Q: Which surface of the target, the DUF4926 domain-containing protein from Entotheonella, does this nanobody cover? The target chain may be one domain of the full protein. Both chains are numbered straight along the sequences shown.

Target: MMQKKPTCYDVVAVLQDVPDQGVKAGWVGTVVEVLDEDIFLVEFADTQGRTLLLPTLSGKKLLVLDALHAELTPV

Starting nanobody: QVQLVESGGGLVQAGGTLKLSCAASGSTDSAKWMAWYRQAPGKQRELVASINNIGGTYYADSVKGRFTISKDNAENTLYLRMNSLKPEDTAVYYCKAIYTYGGRLQLYWGQGTQVTVSS

This is the structural model for those sequences.
């Protein structure tokens, strides 16, 4: 497996700005739902745990932070 | 306790237009995120469109340019305007909403409204 696709409860970083969803590169959030094959609902919350934003993001714009990926394997 | 009630479904000829509504009741807060899903017979439920509390929208590729999601915050009502309908749009359409209370997300589904597009 070359990379992990995001799943519910994964912590993810945003890799590039998505202005129409109100998010910036470098933001870290939690996947709360897989909406479609490569589309995710991500929660960004304040320091008190209150939800600030629930953008809908392509997996191409996300990096899963909690996994050390296995080395590249042939597919 | 939030309740979501869809309306506006029906039978329409291909190329036609429908407008679906989803009225939310039982909460004074606005939803953080709302969406339309659909499920055709024998298929999995799929996301059609979504809108969040800052107006950010998403559309499935199969409906882009034909469908428009919107929300009336004063009426707490979600809409889906469906233009240029095709037989493959035939499905039960469901409303979904996410609310937040004390840092917890609460998810609600409506009961669905049938849309049938004849050729």
């Amino acid at each position: 497996m070359m990379q992990k696709k995001p799943t519910c409860y994964d912590v993810v970083a945003v890799l590039q700005d998505v202005p129409d969803q109100g998010v910036k590169a470098g933001w870290v959030g939690t996947v709360v739902e897989v909406l479609d094959e490569d589309i995710f609902l991500v929660e960004f919350a304040d320091t008190q745990g209150r939800t600030l934003l629930l953008p809908t993001l392509s997996g191409k714009k996300l990096l899963v932070l909690d996994a050390l990926h296995a080395e590249l394997t042939p597919v | 306790q939030v309740q979501l009630v869809e309306s506006g479904g029906g039978l329409v000829q291909a190329g036609g237009t429908l407008k679906l509504s989803c009225a939310a009741s039982g909460s004074t807060d606005s939803a953080k995120w709302m969406a339309w899903y659909r499920q055709a017979p024998g298929k999995q439920r799929e996301l059609v469109a979504s809108i969040n509390n800052i107006g950010g929208t998403y559309y499935a590729d199969s409906v882009k340019g034909r469908f428009t999601i919107s929300k009336d915050n004063a009426e707490n009502t979600l809409y889906l305007r469906m233009n240029s309908l095709k037989p493959e749009d035939t499905a039960v359409y469901y409303c979904k909403a996410i609310y937040t209370y004390g840092g917890r997300l609460q998810l609600y589904w409506g009961q669905g409204t049938q849309v049938t597009v004849s050729s």

A: It covers a largely oily face with polar edges. On the target, L35 and L41 lie on strands, and L53 and L54 on a nearby loop. T51, T56 and the helix residue Q21 offer hydrogen bonds, while E33 adds negative charge. In the starting nanobody, W33 of CDR1 packs on L35, L41 and L54, and Y58 of CDR2 packs on I39 and T56. K96 of CDR3 forms a salt bridge with E33. All of this, structures and outcomes alike, is computed; no assay stands behind it.

Q: Take W33F in CDR1 with L105M in CDR3. If both mutations were made, would you call the result a stronger or weaker binder?

A: Stronger, by prediction, so this variant becomes the parent sequence. F33 keeps the packing of W33 on target L35, L41 and L54 but gives up its hydrogen bond to T56. M105 still packs on V32, as L105 did, and now reaches E43 and L54 too. Binder N52 also gains a hydrogen bond to the backbone of Q21. The wider reach of the longer methionine may help, but the pair can't be split.

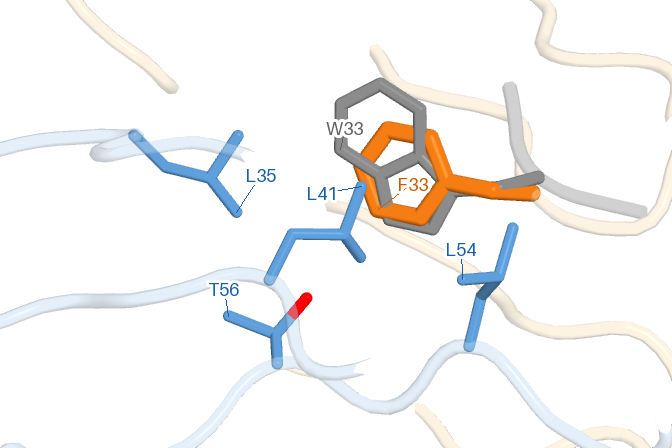
W33F, with the old binder side chain in gray, the new one in orange and target residues L35, L41, L54 and T56 in blue. Only one of the repeated predictions is pictured each time, with dashes for its possible hydrogen bonds; a bond that most other predictions lack is treated as absent in the text.

Q: Next, F33M in CDR1 with G56V in CDR2. Does this variant bind the target less well than the parent sequence?

A: Yes, much less well, according to the prediction, and the parent stays as it was. F33 packs on target L35, L41 and L54, and G56 only brushes D20 and Q21. With both mutations the model no longer settles on a way of docking, so there are no new contacts to read. Methionine lacks phenylalanine's aromatic ring, which may matter here, but G56V could equally be to blame.

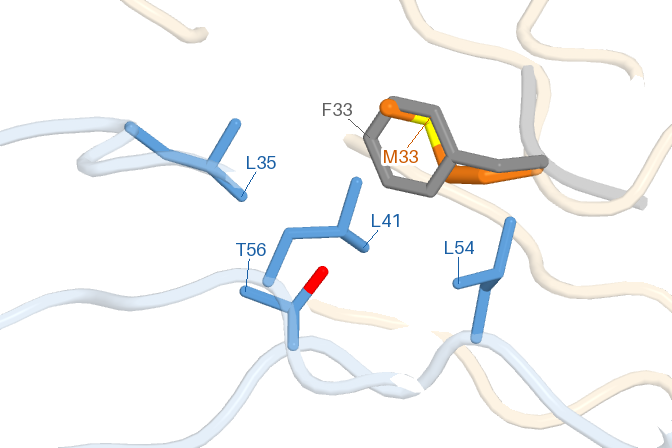
F33M in the binder, laid onto the earlier design's pose, near target residues L35, L41, L54 and T56.

Q: Now G56V again, this time with Y58W, both in CDR2. Does the pair compromise recognition of the target?

A: Yes, recognition is predicted to be compromised, though less drastically than in the previous variant. The parent is kept. V56 now packs on target Q21, and W58 still packs on I39 and T56, just as Y58 did. The losses are elsewhere: K32 and F33 both let go of L54, and N52 loses its hydrogen bond to the backbone of Q21. New contacts from Y37 to L35 and from L47 to D36 don't make up for that. The added bulk may disturb the neighbors, but which mutation does so is unclear.

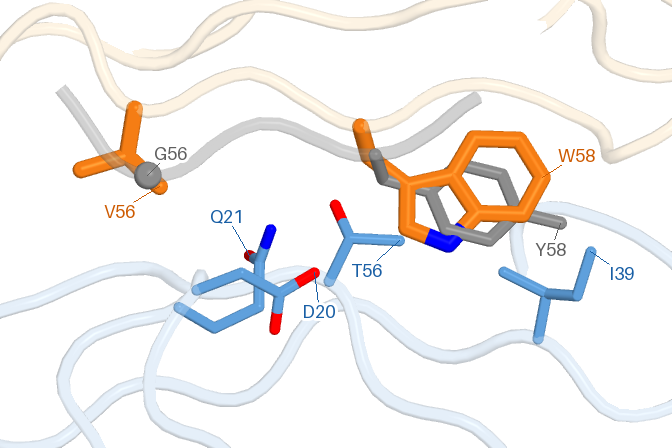
G56V and Y58W in the binder, with target residues D20, Q21, I39 and T56.

Q: Consider K32T in CDR1 with N53P in CDR2. If they were made, would you call the result a stronger or weaker binder?

A: Far weaker, in the prediction, so the parent is unchanged. K32 packs on target T51 and L54, while the shorter T32 reaches only L54. N53 makes a hydrogen bond to the backbone of L52, and P53 has no lasting contact. F33 also loses L54, and N52 loses the backbone of Q21. Proline's side chain can't form the hydrogen bond that asparagine's did, which probably contributes, though K32T may cost something as well.

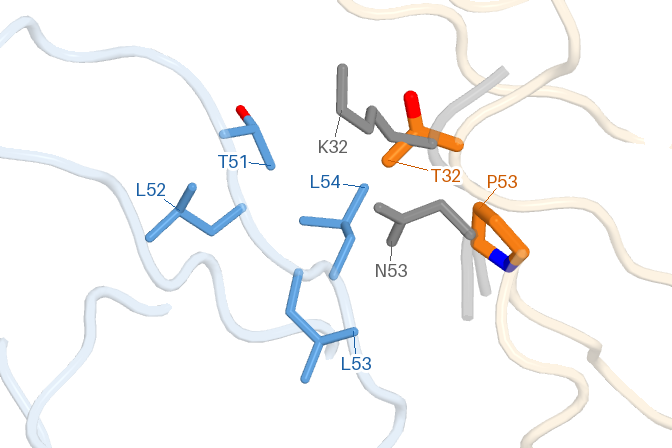
K32T and N53P in the binder, with target residues T51, L52, L53 and L54.

Q: Moving to CDR3, there is T100Q with G103D. Does this variant bind the target less well than the parent sequence?

A: Yes, it is predicted to bind less well, and the parent stays in place. The contacts alone wouldn't suggest it. T100 packs on target T51, whereas Q100 packs on both R50 and T51 and hydrogen-bonds to T51. G103 grazes G49, and D103 loses even that. One possible cost is that the binder's E46 now sits near D36, where two negative charges would repel. Otherwise the result is largely unexplained.

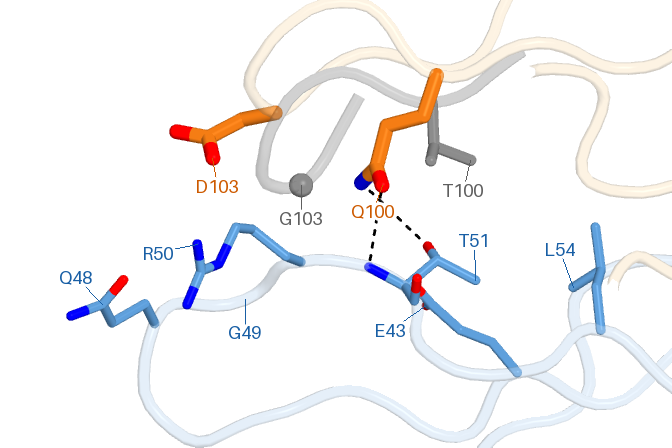
T100Q and G103D in the binder, with target residues E43, Q48, G49, R50, T51 and L54.

Q: Back in CDR2, G56V comes with T57F. Do these mutations compromise recognition of the target?

A: Yes, recognition is predicted to be badly compromised, and the parent carries on unchanged. G56 only skims target D20 and Q21, while the backbone of T57 hydrogen-bonds to Q21. With both mutations, no dependable docked arrangement emerges. Two larger side chains beside this helix may be hard to fit, but the model can't say which one matters. G56V did still dock when it was paired with Y58W.

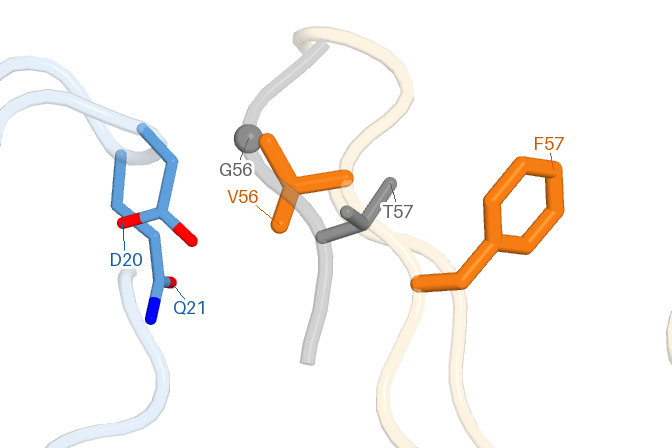
G56V and T57F in the binder, with target residues D20 and Q21.

Q: What about K32Y in CDR1 with L107S in CDR3? If they were made, would you call the result a stronger or weaker binder?

A: Stronger, as predicted, and this variant is the new parent sequence. Y32 packs on the same target residues as K32 did, T51 and L54. At 107, leucine and serine alike have only a faint contact with E33. The framework residue L47 now also packs on D36. An aromatic ring probably suits oily L54 better than a charged lysine does, although L107S came along and may have a share in the gain.

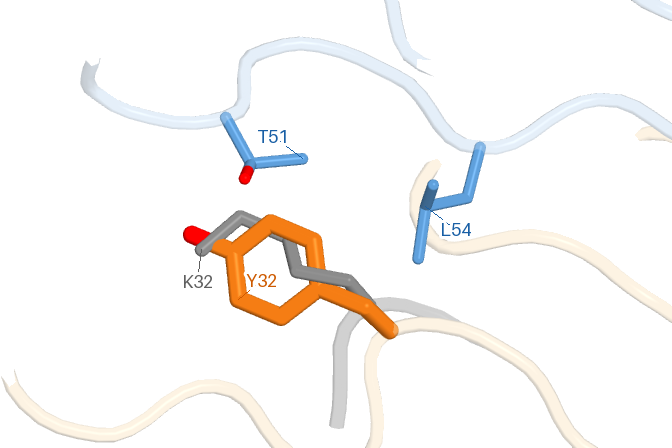
K32Y in the binder, with target residues T51 and L54.

Q: From that new parent, Y32V in CDR1 is joined by N53W in CDR2. Does this variant bind the target less well than the parent sequence?

A: Yes, far less well in the prediction, so the parent holds. Y32 packs on target T51 and L54, but V32 keeps only L54. N53 packs on L53 and hydrogen-bonds to the backbones of L52 and L54; W53 merely grazes this loop. N52 also drops both of its hydrogen bonds to Q21. New bonds from N52 to the backbone of L54 and from S107 to E33 don't compensate. Tryptophan's bulk can't replace asparagine's polar contacts, a likely part of the loss.

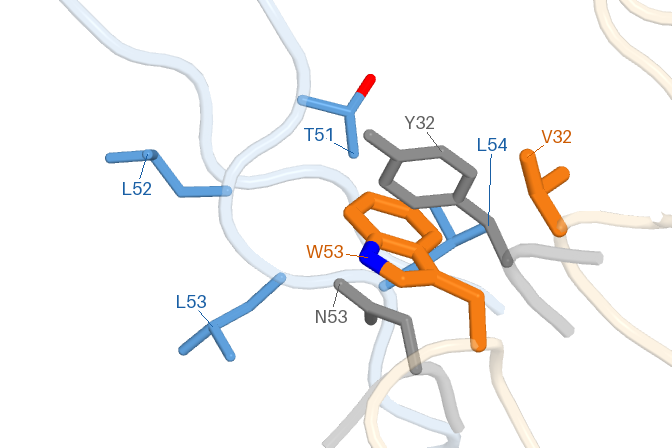
Y32V and N53W in the binder, with target residues T51, L52, L53 and L54.

Q: Staying in CDR2, take N52D with T57I. Does the pair compromise recognition of the target?

A: Yes, severely, by prediction, and the parent is retained. N52 hydrogen-bonds to both the side chain and the backbone of target Q21. D52 has neither bond, only loose contact with Q21, L54 and P55. The backbone of T57 bonds to D20 and Q21, and I57 keeps just the Q21 bond. N53 also stops packing on L53. Losing the N52 bonds probably hurts, but T57I can't be cleared.

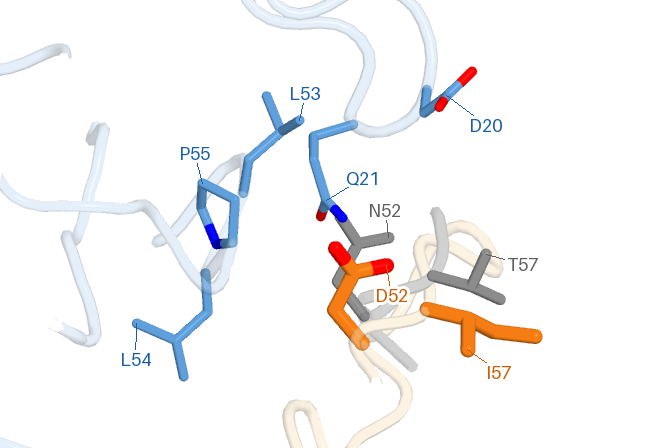
N52D and T57I in the binder, with target residues D20, Q21, L53, L54 and P55.

Q: Now Y58H in CDR2 with S107R in CDR3. If they were made, would you call the result a stronger or weaker binder?

A: Weaker, the prediction says, so neither mutation is kept. H58 still packs on target I39 and T56, as Y58 does. R107 turns a faint contact into a salt bridge with E33, plus a hydrogen bond to the backbone of V32. Against that, L47 loses D36, N52 loses the backbone of Q21, and N53 loses L53. Histidine is smaller and more polar than tyrosine, which may suit I39 less well. The added salt bridge, at any rate, doesn't rescue the pair.

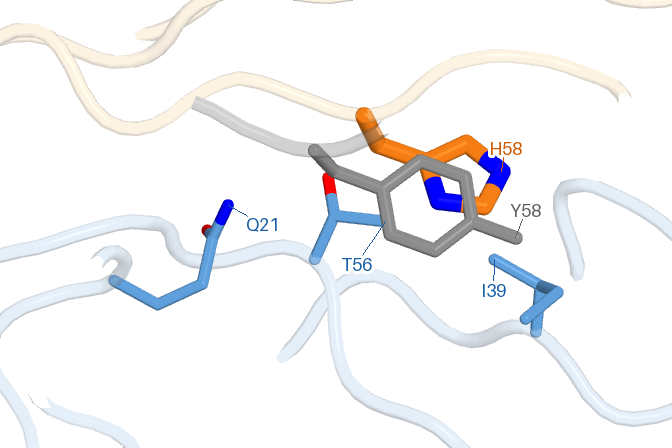
Y58H in the binder, with target residues Q21, I39 and T56.

Q: Consider F33N in CDR1 with S50A in CDR2. Does this variant bind the target less well than the parent sequence?

A: Yes, it is predicted to bind far less well, and the parent remains. F33 packs on target L35 and L41. N33 loses L35, though it packs on L41 and L54 and hydrogen-bonds to the backbone of L54. S50 hydrogen-bonds to T56, and A50, with no hydroxyl, can't. A small polar side chain is probably a poor match for the leucines, but the loss at 50 may count just as much.

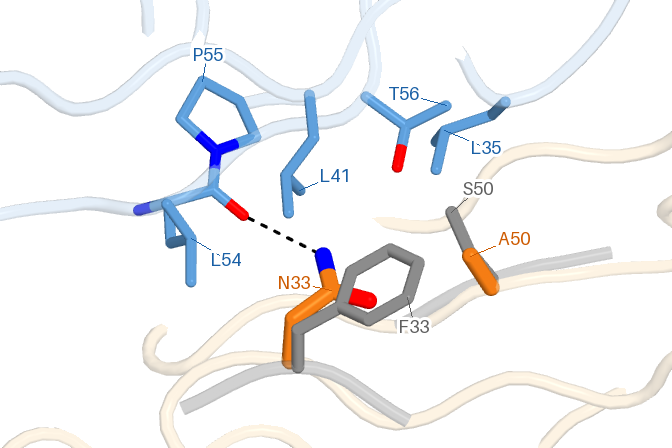
F33N and S50A in the binder, with target residues L35, L41, L54, P55 and T56.

Q: Y32A in CDR1 now comes with N52V in CDR2. Do they compromise recognition of the target?

A: Yes, recognition is predicted to suffer heavily, and the parent goes forward as before. Y32's packing on target T51 and L54 shrinks to a trace of L54 at A32. V52 can't make the two hydrogen bonds that N52 makes to Q21. S50 also loses its bond to T56, and N53 its bond to the backbone of L52. I54 picks up Q21, which is little in return. Both mutations remove contacts, so the blame can't be divided.

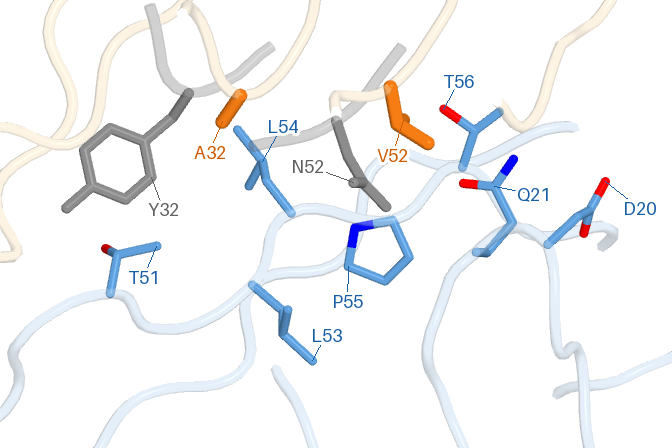
Y32A and N52V in the binder, with target residues D20, Q21, T51, L53, L54, P55 and T56.

Q: What of F33I in CDR1 with M105F in CDR3? If they were made, would you call the result a stronger or weaker binder?

A: Much weaker, in the model's view, so the parent stands. F33 packs on target L35 and L41, but I33 touches only L41. M105 spans V32, E43 and L54, and F105 keeps V32 alone. N52 also loses its bonds to Q21, and N53 its bond to the backbone of L52. Isoleucine is oily but has no ring, so oiliness alone may not be enough at 33. M105F could share the cost.

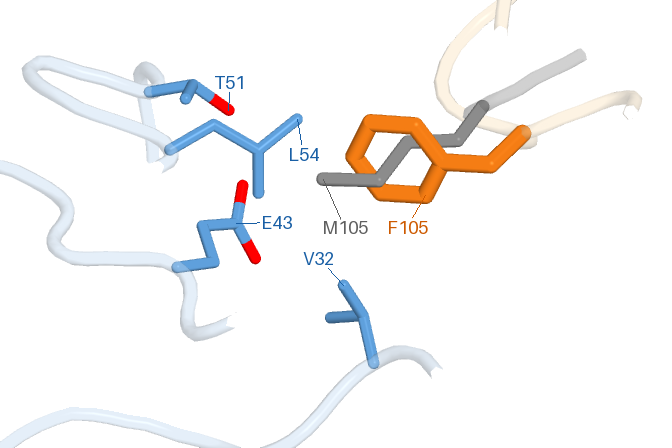
M105F in the binder, with target residues V32, E43, T51 and L54.

Q: Next, N52H in CDR2 with I98K in CDR3. Does this variant bind the target less well than the parent sequence?

A: Yes, far less well, by prediction, and the parent is kept. N52's hydrogen bonds to target Q21 disappear, and H52 packs on L41 and L54 instead. I98 only skims E33, L41 and L54, while K98 forms a salt bridge with E33. That gain doesn't offset the rest, perhaps because K96 already answers this charge in the parent.

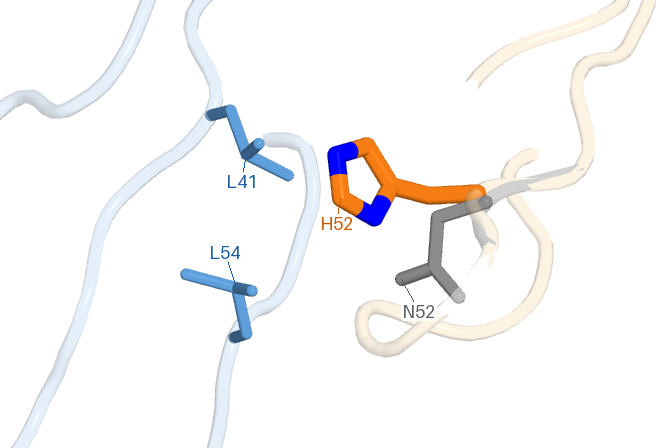
N52H, with the old binder laid onto the new pose, near target residues L41 and L54.

Q: Then S50T in CDR2 with T100I in CDR3. Do these mutations compromise recognition of the target?

A: No, recognition is predicted to improve, and this variant becomes the parent sequence. T50 keeps the hydrogen bond that S50 makes to target T56 and also packs on it. I100 packs on T51, where T100 had only a light touch. Both changes add oily surface without giving up a polar contact, a plausible reason for the gain, though it belongs to the pair.

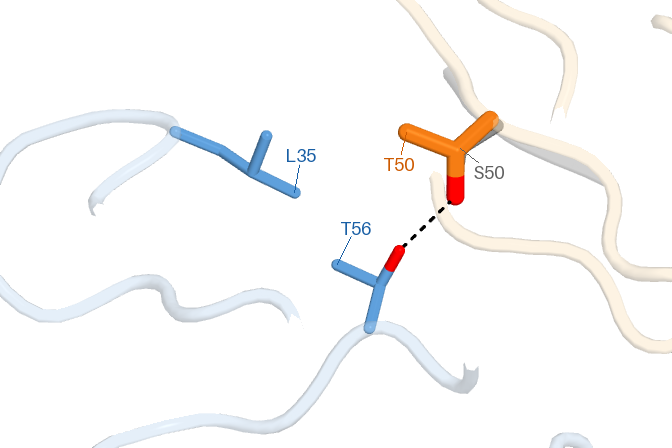
S50T in the binder, with target residues L35 and T56.

Q: On this parent, Y32A in CDR1 comes with Y58I in CDR2. If they were made, would you call the result a stronger or weaker binder?

A: Far weaker, as predicted, so the parent is untouched. Y32 packs on target T51 and L54, and A32 reaches nothing lasting. I58 still packs on I39 and T56, as Y58 does. Meanwhile F33 loses L54, and T50 loses its hydrogen bond to T56. Alanine is simply too small to replace the tyrosine ring, which likely matters, but Y58I may also contribute.

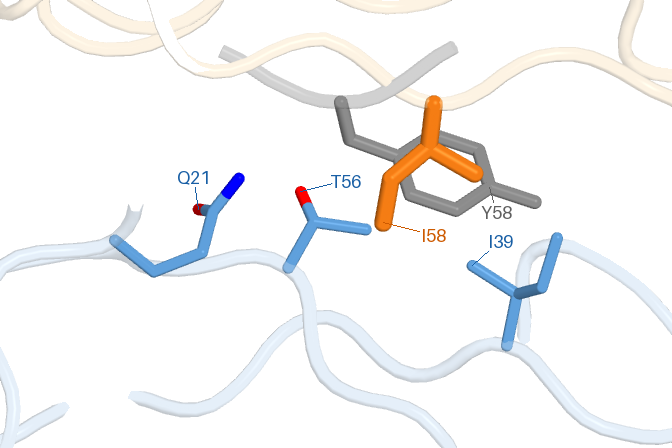
Y58I in the binder, with target residues Q21, I39 and T56.

Q: Now F33V in CDR1 with Y58N in CDR2. Does this variant bind the target less well than the parent sequence?

A: Yes, the prediction has it binding far less well, and the parent stays. F33 packs on target L35, L41 and L54, and Y58 on I39 and T56. With both replaced, the model finds no docked position it can trust. Two aromatic rings are lost at once, a likely reason, but their shares can't be told apart.

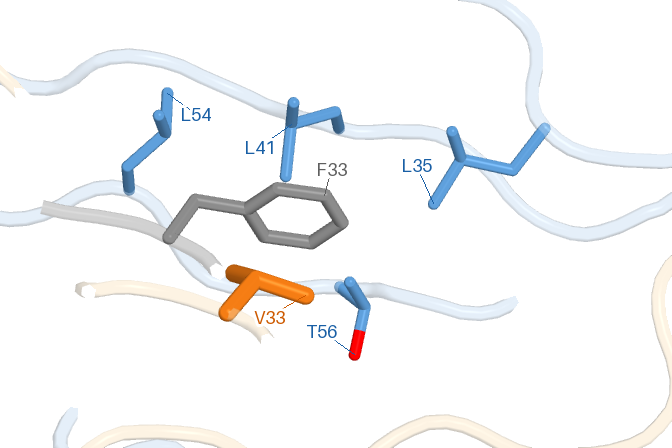
F33V in the binder, with target residues L35, L41, L54 and T56.

Q: Last, Y58N in CDR2 with M105L in CDR3. Does the pair compromise recognition of the target?

A: Yes, recognition is predicted to be strongly compromised, and the parent is kept. N58 holds on to target T56 but loses I39. L105 holds on to V32 but loses E43 and L54. L47 also lets go of D36, T50 stops packing on T56, and N52 loses the backbone of Q21. Asparagine offers I39 less oily surface than tyrosine, one probable cost beside that of M105L.

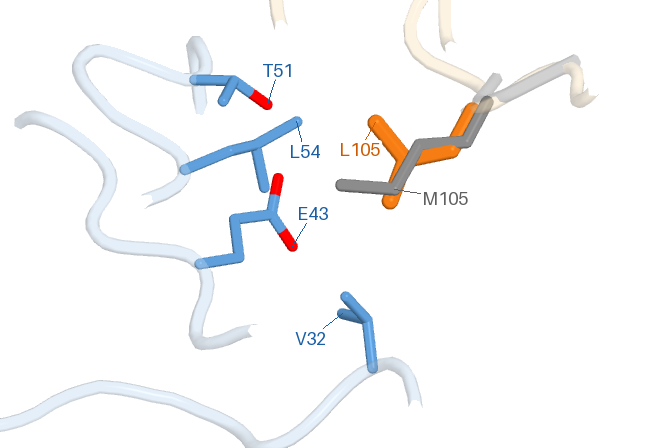
M105L in the binder, with target residues V32, E43, T51 and L54.

Q: Which design is the best overall, and how does it compare with the start?

A: It is the parent sequence that came out of S50T with T100I. It carries K32Y, W33F, S50T, T100I, L105M and L107S, and it is predicted to bind far better than the starting nanobody.

Best design: QVQLVESGGGLVQAGGTLKLSCAASGSTDSAYFMAWYRQAPGKQRELVATINNIGGTYYADSVKGRFTISKDNAENTLYLRMNSLKPEDTAVYYCKAIYIYGGRMQSYWGQGTQVTVSS

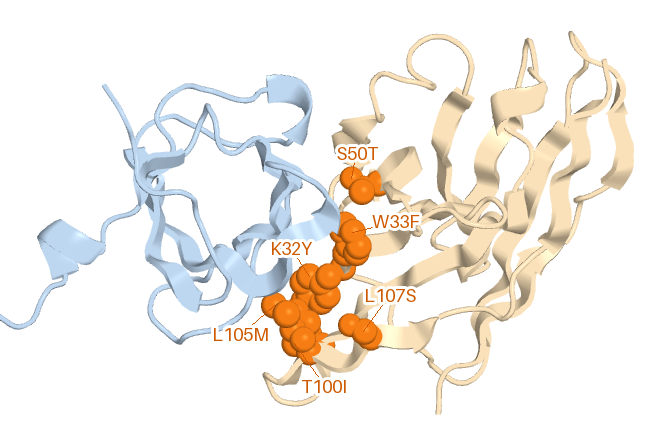
The whole final complex, with the target in pale blue, the binder in pale orange and the side chains that differ from the start as orange spheres.

Q: So what does this target want from a binder?

A: The predictions favor aromatic rings at binder positions 32, 33 and 58. Y32 covers target T51 and L54, F33 covers L35, L41 and L54, and Y58 covers I39 and T56. Every non-aromatic replacement tried for F33 or Y32 sits in a much weaker variant. At 58, tryptophan and histidine also come with losses, so tyrosine looks safest.

Beside the rings, the target wants precise polar contacts. Asparagine is favored at 52 for Q21 and at 53 for the backbone of L52, and a small hydroxyl side chain at 50 for T56, with threonine adding some packing. T57 works through its backbone, and the variants with a bulkier residue there do badly, as do all those with valine at 56. In CDR3, I100 suits T51, M105 spans V32, E43 and L54, and K96 pairs with E33.

What to avoid is trading these contacts for extra charge: a further basic residue near E33, at 98 or 107, makes its salt bridge but never appears in a better variant. Since every variant changes two positions, these are leanings for each site, not isolated effects, and whether any of the designs really binds is unknown.